Engineer: The target is a nucleotidyltransferase, possibly just one domain of it: MKLSKEDIQKIKTVLELSPVDKAYIFGSYARGDADMDSDIDILLELDYSQHIGLAFVKIKNDLEDILKKPVDLLTEKSISKHISSFIKSDKKLIYER

The starting binder is an antibody Fv: VH: QVQLVQSGAEVKKPGSSVKVSCKASGGNKNGLVISWVRQAPGQGLEWMGWIFFRGGITNYAQKFQGRVIITADESSNTAYMELNSLKSEDTAVYYCAKGYPTISGGYGKPTPTRLHIWGQGTMVTVSS VL: DIVLTQTPLSLPVSLGDQASISCRSSQSVVFFDGTTDFHWYLQKPGQSPKLLIYKVKWRASGVPDRFSGSGSGTDFTLKISRVEAEDLGVYFCSQGNPNSPLTFGAGTKLELK

Here is the predicted structure of the unmutated complex.
């Protein structure tokens, strides 16, 4: 299962209102092997020239509301070595300011 | 869809060890994470530990630290749970369960917090 | 360890009743990024547990819409709008804070009056 063009457009709509420079999908939705219970995995590059505050939590909530699916939201700062190879091989750019 | 099939029931003496297998078949097995959970007769659920197959990374509940060894054979998609120094209170059904790795939570580490597919359970009876 | 306290421990119902099961955690299970790894399972007699609700409110595939989950912080609730015979069994809440062990509530037995 992959994200539809409509789902990607919904993501862009939320991110355009947010302090985000780039966004990528990765994981099962990027590979196309997601099932109905899979989370949507999104990597953000935040615009730290703006006040971030609670924006990260708000972005997560807004994405879940518009997509009607759970979203796992990650930044470059939160990448561990356990997941870095998954992200490198899987990630697909979906949004750039 | 992944299916989990466990090894058969075992009867053990106190002080001995048991090793239960859990074979994953079908579905997508990339990044497989298996938890072990036990249930004593008439009791609730007790998490024992998990293993992330890639790299053999484990996490054990403190109660079982030093007594439990969880291993995996990635080539056969099989996890193993070995419990040593058995006592009568270790009599339980032992389940393996596939978790979804959770990446969020501020650590970027796969954590099997959601146990969505369960094996059939393995009864281990410890009696003298 | 995060302790999950379920109430009630036994819930007698008639078929068609609404049912509500509470689970309270000893500390918040909401992470600073908004993630809440709080789940509900049903175990029928002689069977393995089955995932019902994950991340507070999301129904697992194949779970009927009469099941709903809600809550935040330390207080969580599972509701069944119309109890059917297949819903009988023991319900467990669970949490999966990455910094602490995975823990379960003691269970709530949903049974006929």
């Amino acid at each position: 299962m992959k994200l539809s063009k409509e789902d990607i457009q919904k993501i862009k709509t939320v991110l355009e209102l947010s302090p985000v420079d780039k966004a990528y999908i990765f994981g099962s939705y990027a590979r196309g092997d997601a099932d109905m219970d899979s989370d949507i995995d999104i990597l953000l590059e935040l615009d730290y020239s703006q006040h971030i505050g609670l924006a990260f939590v708000k972005i997560k909530n807004d994405l879940e509301d518009i997509l009607k699916k759970p979203v796992d939201l990650l930044t470059e700062k939160s990448i561990s070595k356990h997941i870095s190879s998954f992200i490198k091989s899987d990630k697909k750019l979906i949004y750039e300011r | 869809q992944v299916q989990l099939v466990q090894s058969g029931a075992e009867v053990k003496k106190p002080g001995s060890s048991v090793k239960v297998s859990c074979k994953a078949s079908g579905g997508n097995k990339n990044g497989l994470v298996i938890s072990w959970v036990r249930q004593a007769p008439g009791q609730g659920l007790e998490w024992m530990g998990w293993i992330f197959f890639r790299g053999g990374i484990t996490n054990y509940a403190q109660k079982f630290q030093g007594r439990v060894i969880i291993t995996a054979d990635e080539s056969s998609n099989t996890a193993y749970m070995e419990l040593n120094s058995l006592k009568s209170e270790d009599t339980a059904v032992y389940y393996c369960a596939k978790g979804y790795p959770t990446i969020s939570g501020g650590y970027g580490k796969p954590t099997p917090t959601r146990l969505h597919i369960w094996g059939q359970g393995t009864m281990v009876t410890v009696s003298s | 360890d995060i302790v999950l306290t379920q109430t009630p421990l036994s819930l007698p119902v008639s078929l068609g009743d609404q049912a509500s099961i509470s689970c309270r955690s000893s500390q918040s299970v909401v992470f600073f990024d908004g993630t809440t790894d709080f789940h509900w399972y049903l175990q029928k007699p002689g069977q393995s547990p089955k995932l019902l609700i994950y991340k507070v409110k999301w129904r697992a595939s194949g779970v009927p819409d009469r099941f709903s989950g809600s809550g935040s912080g330390t207080d969580f609730t599972l509701k069944i709008s119309r109890v059917e015979a297949e819903d009988l069994g023991v319900y467990f809440c669970s949490q999966g804070n990455p910094n602490s062990p995975l823990t379960f509530g003691a269970g709530t037995k949903l049974e006929l009056k």

Where does it sit?

Analyst: In the model it covers an acidic stretch, target Asp33 to Asp39, the strand residues Asp72 and Leu74, and a helical surface around His82, Ile83 and Phe86. Numbering runs sequentially along each chain, and binder residues carry VH or VL. All structures and binding outcomes here are computed, not measured.

Engineer: Does the VH Pro110 to Ile variant represent an improvement in binding?

Analyst: Yes, a predicted improvement. In CDR-H3, the proline rests against target His82 and Ile83, whereas isoleucine lies against Ile83 and Phe86. A branched hydrocarbon plausibly suits that greasy pair better. This variant becomes the baseline.

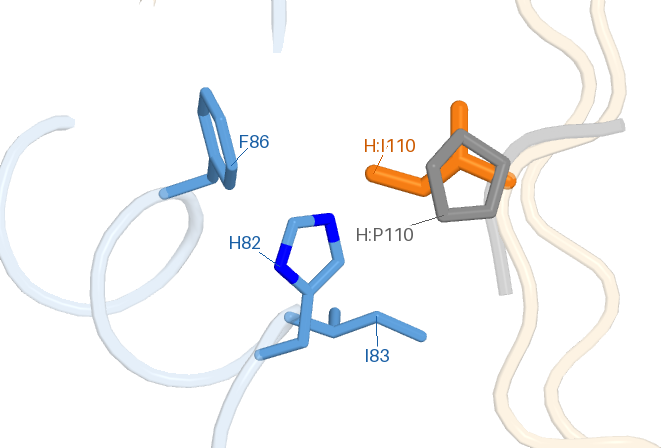
VH Pro110 to Ile beside target His82, Ile83 and Phe86, with the old side chain gray, the new one orange and target residues blue. In every panel, a dashed line is a polar contact in that particular model; the text counts only contacts that most of the models share.

Engineer: I'm thinking about VL Lys55 to Asn. Worth it?

Analyst: Probably not; predicted binding falls sharply. This CDR-L2 lysine forms salt bridges with target Asp39 and Asp72 and leans on Pro70. Asparagine is shorter and uncharged, and the variant cannot be placed reliably on the target, which suggests that the charge pairing anchors the complex. Lys55 stays.

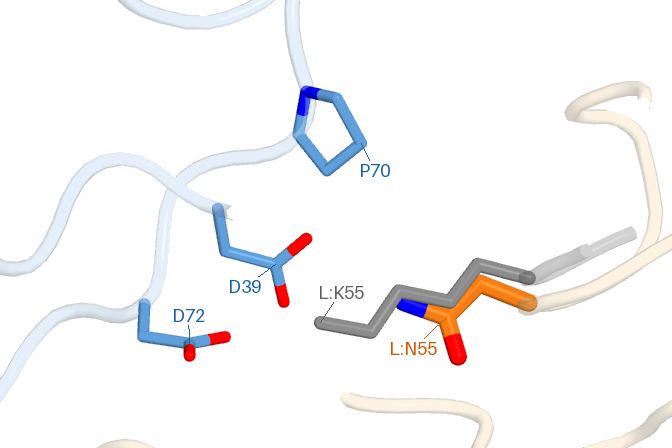
VL Lys55 to Asn, with target Asp39, Pro70 and Asp72.

Engineer: Is VH Tyr100 to Lys an improvement or a regression over the baseline?

Analyst: Neither; it is predicted to perform on par. The CDR-H3 tyrosine hydrogen-bonds to target Asp35 and lies along Asp35, Asp37 and Ser38. Lysine makes a salt bridge with Asp35 and still touches Asp37, but leaves Ser38. The charge pair may only offset the lost ring, so tyrosine remains.

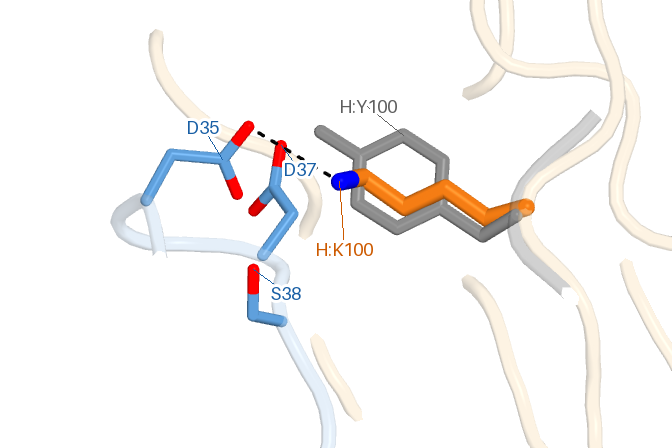
VH Tyr100 to Lys, with target Asp35, Asp37 and Ser38.

Engineer: If we introduced VL Ala60 to His, should we expect the binder to improve?

Analyst: No, expect no meaningful change. Alanine, in CDR-L2, only grazes target Asp37. Histidine packs against it and adds a hydrogen bond, but VH His116 loses its own bond to that aspartate. This looks like an exchange of partners, and it is not kept.

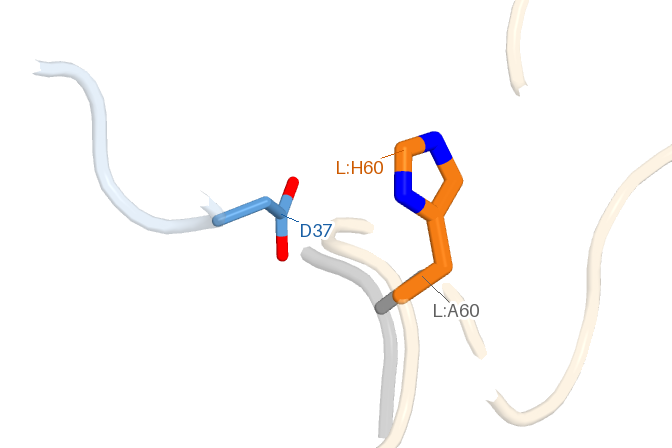
VH-paired light-chain replacement VL Ala60 to His, with target Asp37.

Engineer: Does VL Ala60 to Lys represent an improvement?

Analyst: Yes, binding is predicted to improve. Like alanine, lysine only brushes target Asp37, so direct contacts don't explain the gain. A full positive charge near the acidic loop may help at a distance, which a mostly neutral histidine would do less well. Lys60 joins Ile110 in the baseline.

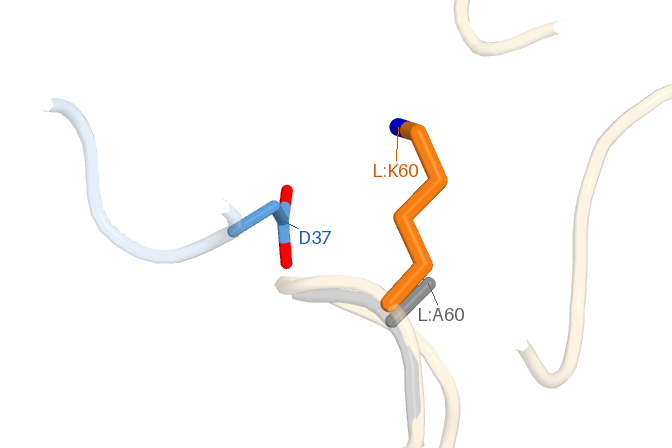
VL Ala60 to Lys, with target Asp37.

Engineer: What about VL Lys55 to Tyr? Worth it?

Analyst: Probably not; binding is predicted to fall. Tyrosine hydrogen-bonds to target Asp39 and packs against Asp39 and Pro70, but the salt bridges to Asp39 and Asp72 are gone. Elsewhere, VL Trp58 leaves Glu64, while VL Tyr54 bonds to Asp37 and VH Arg54 meets Phe86. Taken with asparagine, this points to a need for positive charge, so we keep lysine.

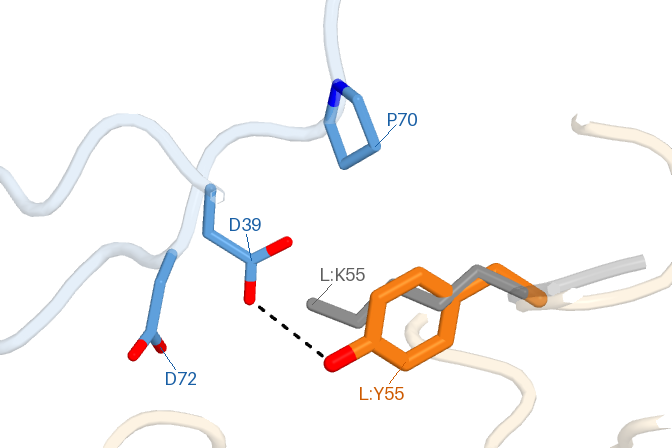
VL Lys55 to Tyr, with target Asp39, Pro70 and Asp72.

Engineer: In terms of binding, is VL Ser100 to Gly an improvement or a regression?

Analyst: Neither, by the prediction. This CDR-L3 position has no lasting contact with the target as serine or glycine. VH Arg54 picks up target Phe86, with no evident benefit. Serine stays.

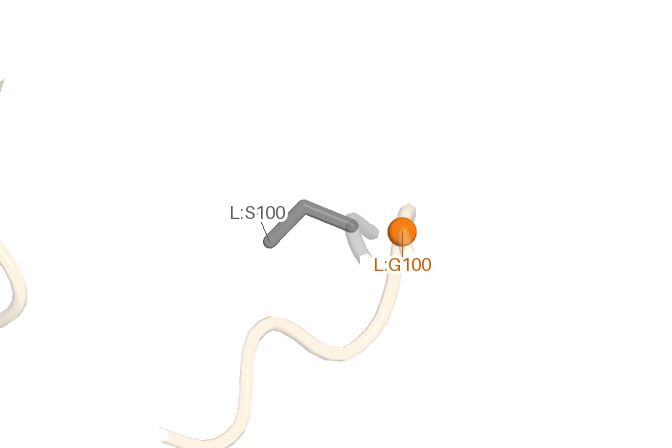
VL Ser100 to Gly, with no target residue close enough to draw.

Engineer: Should we expect VL Asp33 to Gln to improve the binder?

Analyst: No, expect much the same binding. The CDR-L1 aspartate skims target Phe56, Val57 and Lys60, and glutamine skims only Val57. VL Lys60 gains a salt bridge to target Asp37, but the position itself seems too loosely engaged to matter much. The baseline stands.

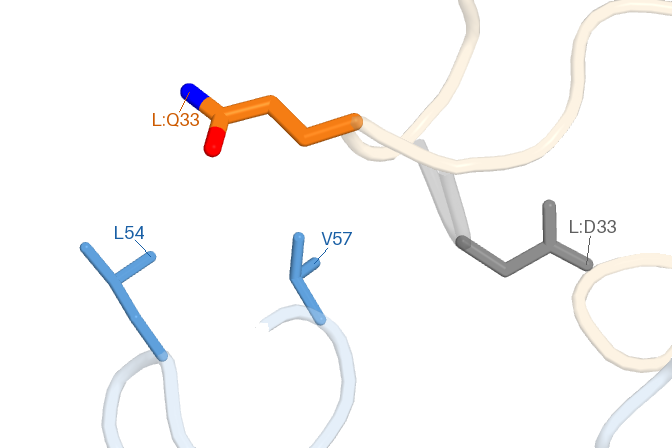
VL Asp33 to Gln, with the old binder laid onto the new pose and target Leu54 and Val57 drawn.

Engineer: Does the VH Gly108 to Phe variant improve binding?

Analyst: No, it is a predicted regression. The glycine's backbone, in CDR-H3, hydrogen-bonds to target Ser80. Phenylalanine packs against Ile83 instead. VH Arg54 gains Phe86, but VH Ile110 loses it, and VH Arg114 loses its bond to the Asp37 backbone. The bulky ring probably unsettles a loop shape that glycine permits, so glycine stays.

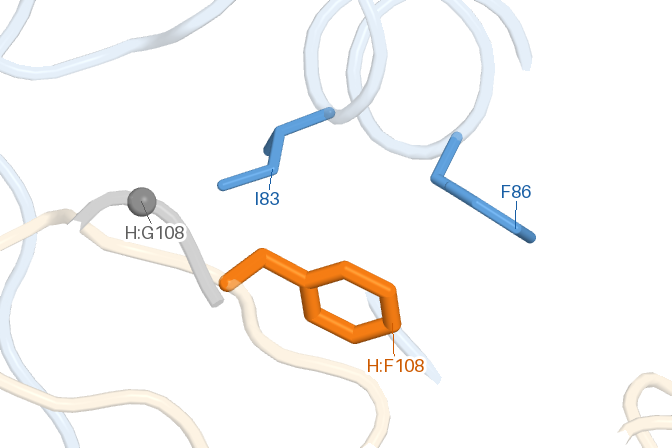
VH Gly108 to Phe, with the old binder laid onto the new pose and target Ile83 and Phe86 drawn.

Engineer: I'm considering VH Ile103 to Val. Worth it?

Analyst: Not for binding; no change is expected. This CDR-H3 isoleucine sits against target Phe26 and Leu74. The smaller valine keeps that packing and adds a backbone hydrogen bond to Asp72. Isoleucine's extra carbon seems dispensable, but the baseline is unchanged.

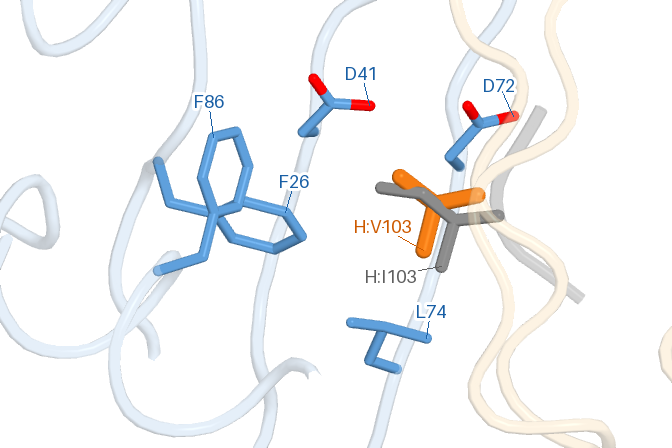
VH Ile103 to Val, with target Phe26, Asp41, Asp72, Leu74 and Phe86.

Engineer: Is VH Ile103 to Asp an improvement or a regression?

Analyst: Neither; it comes out level in the prediction. Aspartate gives up target Phe26 and Leu74 and sits near the like-charged Asp39. VH Ile110 also loses Phe86, and VL Trp58 loses Glu64. However, VH Gly106 and Gly108 make backbone-to-backbone bonds with Leu73 and Ser80, and VH Ile57 meets His82. That rearrangement may compensate. The replacement is not adopted.

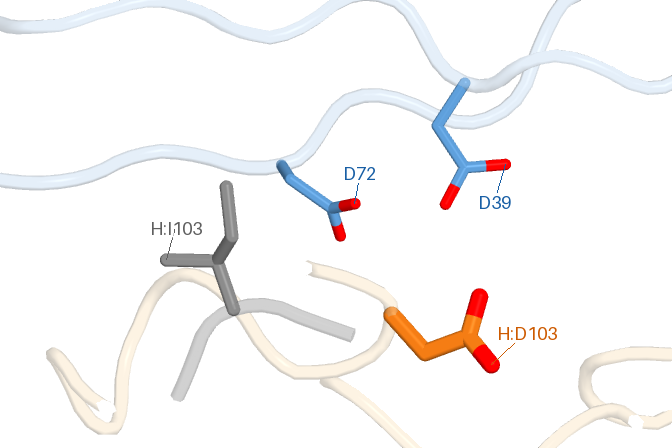
VH Ile103 to Asp, with the old binder laid onto the new pose and target Asp39 and Asp72 drawn.

Engineer: If we introduced VH Ile103 to Asn, should we expect improvement?

Analyst: No, expect no real difference. Asparagine keeps target Leu74 but not Phe26. The VH Gly106 backbone bonds to Ser78, and VH Arg54 and Ile57 reach Phe86 and His82, while VH Asn30 loses Asp33 and VH Ile110 loses Phe86. Again the loop seems to accommodate a polar residue, and isoleucine remains for now.

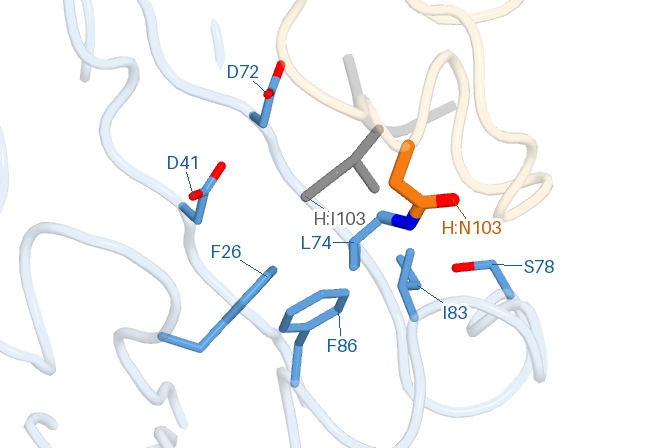
VH Ile103 to Asn, with target Phe26, Asp41, Asp72, Leu74, Ser78, Ile83 and Phe86.

Engineer: Does VH Phe52 to Trp represent an improvement?

Analyst: No; predicted binding is neither better nor worse. In CDR-H2, phenylalanine hardly reaches target Phe86, whereas tryptophan packs against it, and VH Arg54 gains a bond to Ser89. But VH Ile110 comes off Phe86 and VL Trp58 off Glu64. Tryptophan may simply take over isoleucine's contact. Phe52 stays.

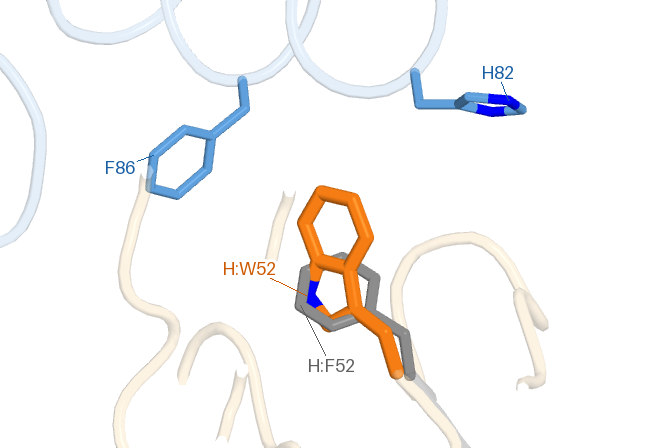
VH Phe52 to Trp, with target His82 and Phe86.

Engineer: And VH Ile110 to Trp, is that worth it?

Analyst: Not for binding, which is expected to hold steady. Tryptophan covers target Ile83 and Phe86, as isoleucine does. VH Arg54 gains Phe86 and the framework residue VL Tyr54 loses Pro70. Reaching that hydrophobic pair appears to matter more than extra bulk, so Ile110 remains.

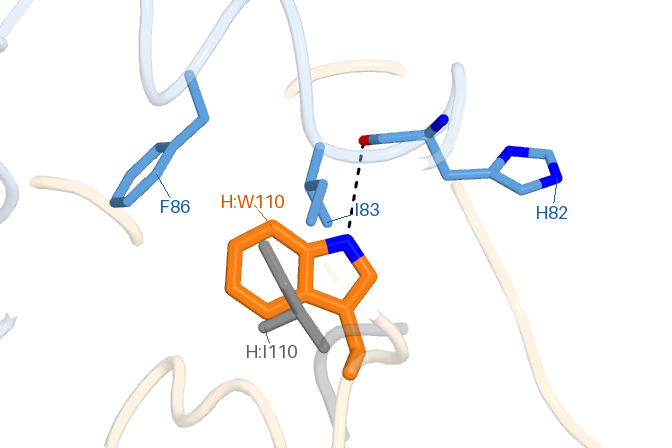
VH Ile110 to Trp, with target His82, Ile83 and Phe86.

Engineer: Is VH Ile103 to Pro an improvement or a regression?

Analyst: An improvement, according to the prediction. Proline keeps the packing against target Phe26 and Leu74 and extends it to Asp72. Since valine, aspartate and asparagine all match isoleucine, greasiness alone is an unlikely explanation. The ring may hold CDR-H3 in a shape that fits this surface. Pro103 enters the baseline.

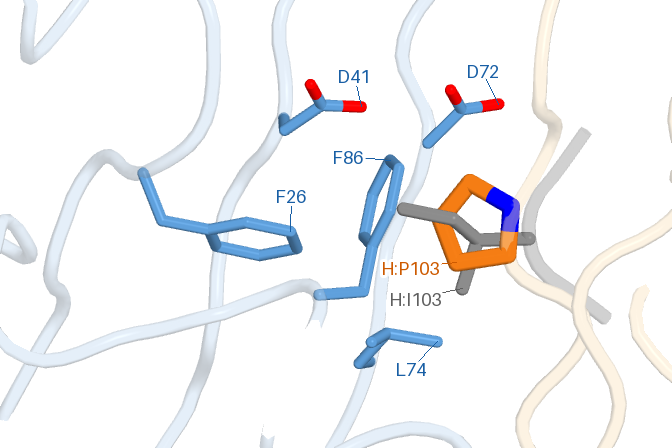
VH Ile103 to Pro, with target Phe26, Asp41, Asp72, Leu74 and Phe86.

Engineer: If we introduced VH Tyr100 to Lys on this baseline, should we expect improvement?

Analyst: No, expect a decline. Tyrosine now lies against target Ser38 and Asp39 and bonds to the Asp39 backbone. Lysine forms salt bridges with Asp39, Asp41 and Asp72, but VH Pro103 loses Asp72, VH Ile110 loses Phe86 and VH Asn30 loses Asp33. In both settings the new charge pairing costs other contacts, and here the cost seems greater. Tyrosine stays.

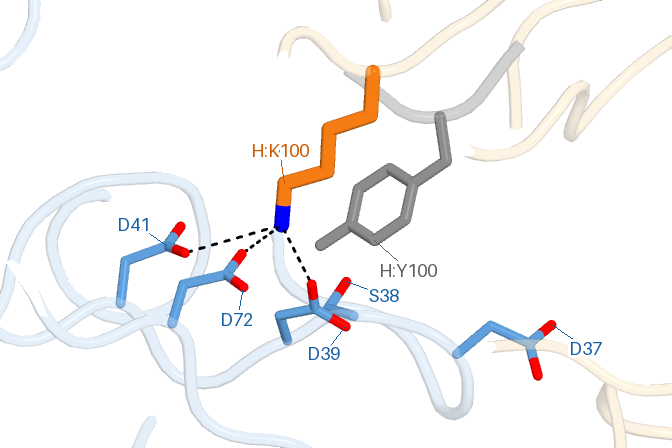
VH Tyr100 to Lys, with target Asp37, Ser38, Asp39, Asp41 and Asp72.

Engineer: Which design is best overall?

Analyst: The one combining VH Pro110 to Ile, VL Ala60 to Lys and VH Ile103 to Pro. It is predicted to bind far better than the start, with moderate confidence in the modelled interface.

Its sequences are: VH: QVQLVQSGAEVKKPGSSVKVSCKASGGNKNGLVISWVRQAPGQGLEWMGWIFFRGGITNYAQKFQGRVIITADESSNTAYMELNSLKSEDTAVYYCAKGYPTPSGGYGKITPTRLHIWGQGTMVTVSS VL: DIVLTQTPLSLPVSLGDQASISCRSSQSVVFFDGTTDFHWYLQKPGQSPKLLIYKVKWRKSGVPDRFSGSGSGTDFTLKISRVEAEDLGVYFCSQGNPNSPLTFGAGTKLELK

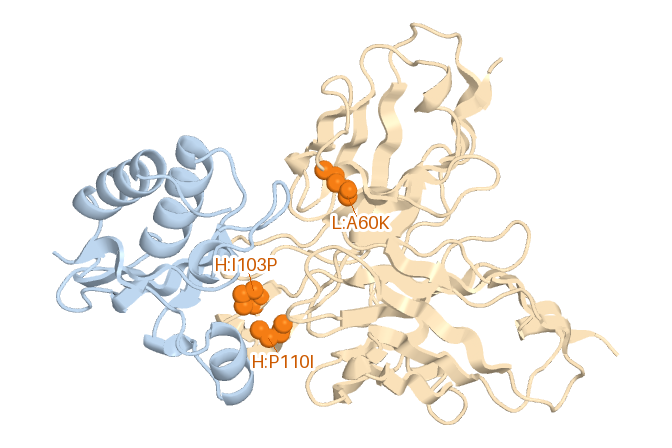
The whole final complex, with the target pale blue, the binder pale orange and side chains that differ from the start as orange spheres.

Engineer: So what does this target want from a binder?

Analyst: The predictions favor positive charge at the acidic patch, above all VL Lys55 against target Asp39 and Asp72, with VH Arg114 also pairing with Asp39 and VL Lys60 near Asp37. In CDR-H3 they favor tyrosine at VH 100, proline at VH 103 over Phe26 and Leu74, glycine at VH 108 beside Ser80, and a hydrophobic side chain at VH 110 that reaches Ile83 and Phe86. VH Asn28 and Asn30 bond to target Asp33, VL Ser61 bonds to Asp37 and VL Trp58 lies along Lys68 to Pro70, though no variant tests those positions.

The predictions argue against neutral residues at VL 55, bulk at VH 108 and lysine at VH 100. Larger rings around Phe86 bring no expected gain, and a new contact seems to offer little when it displaces an existing one.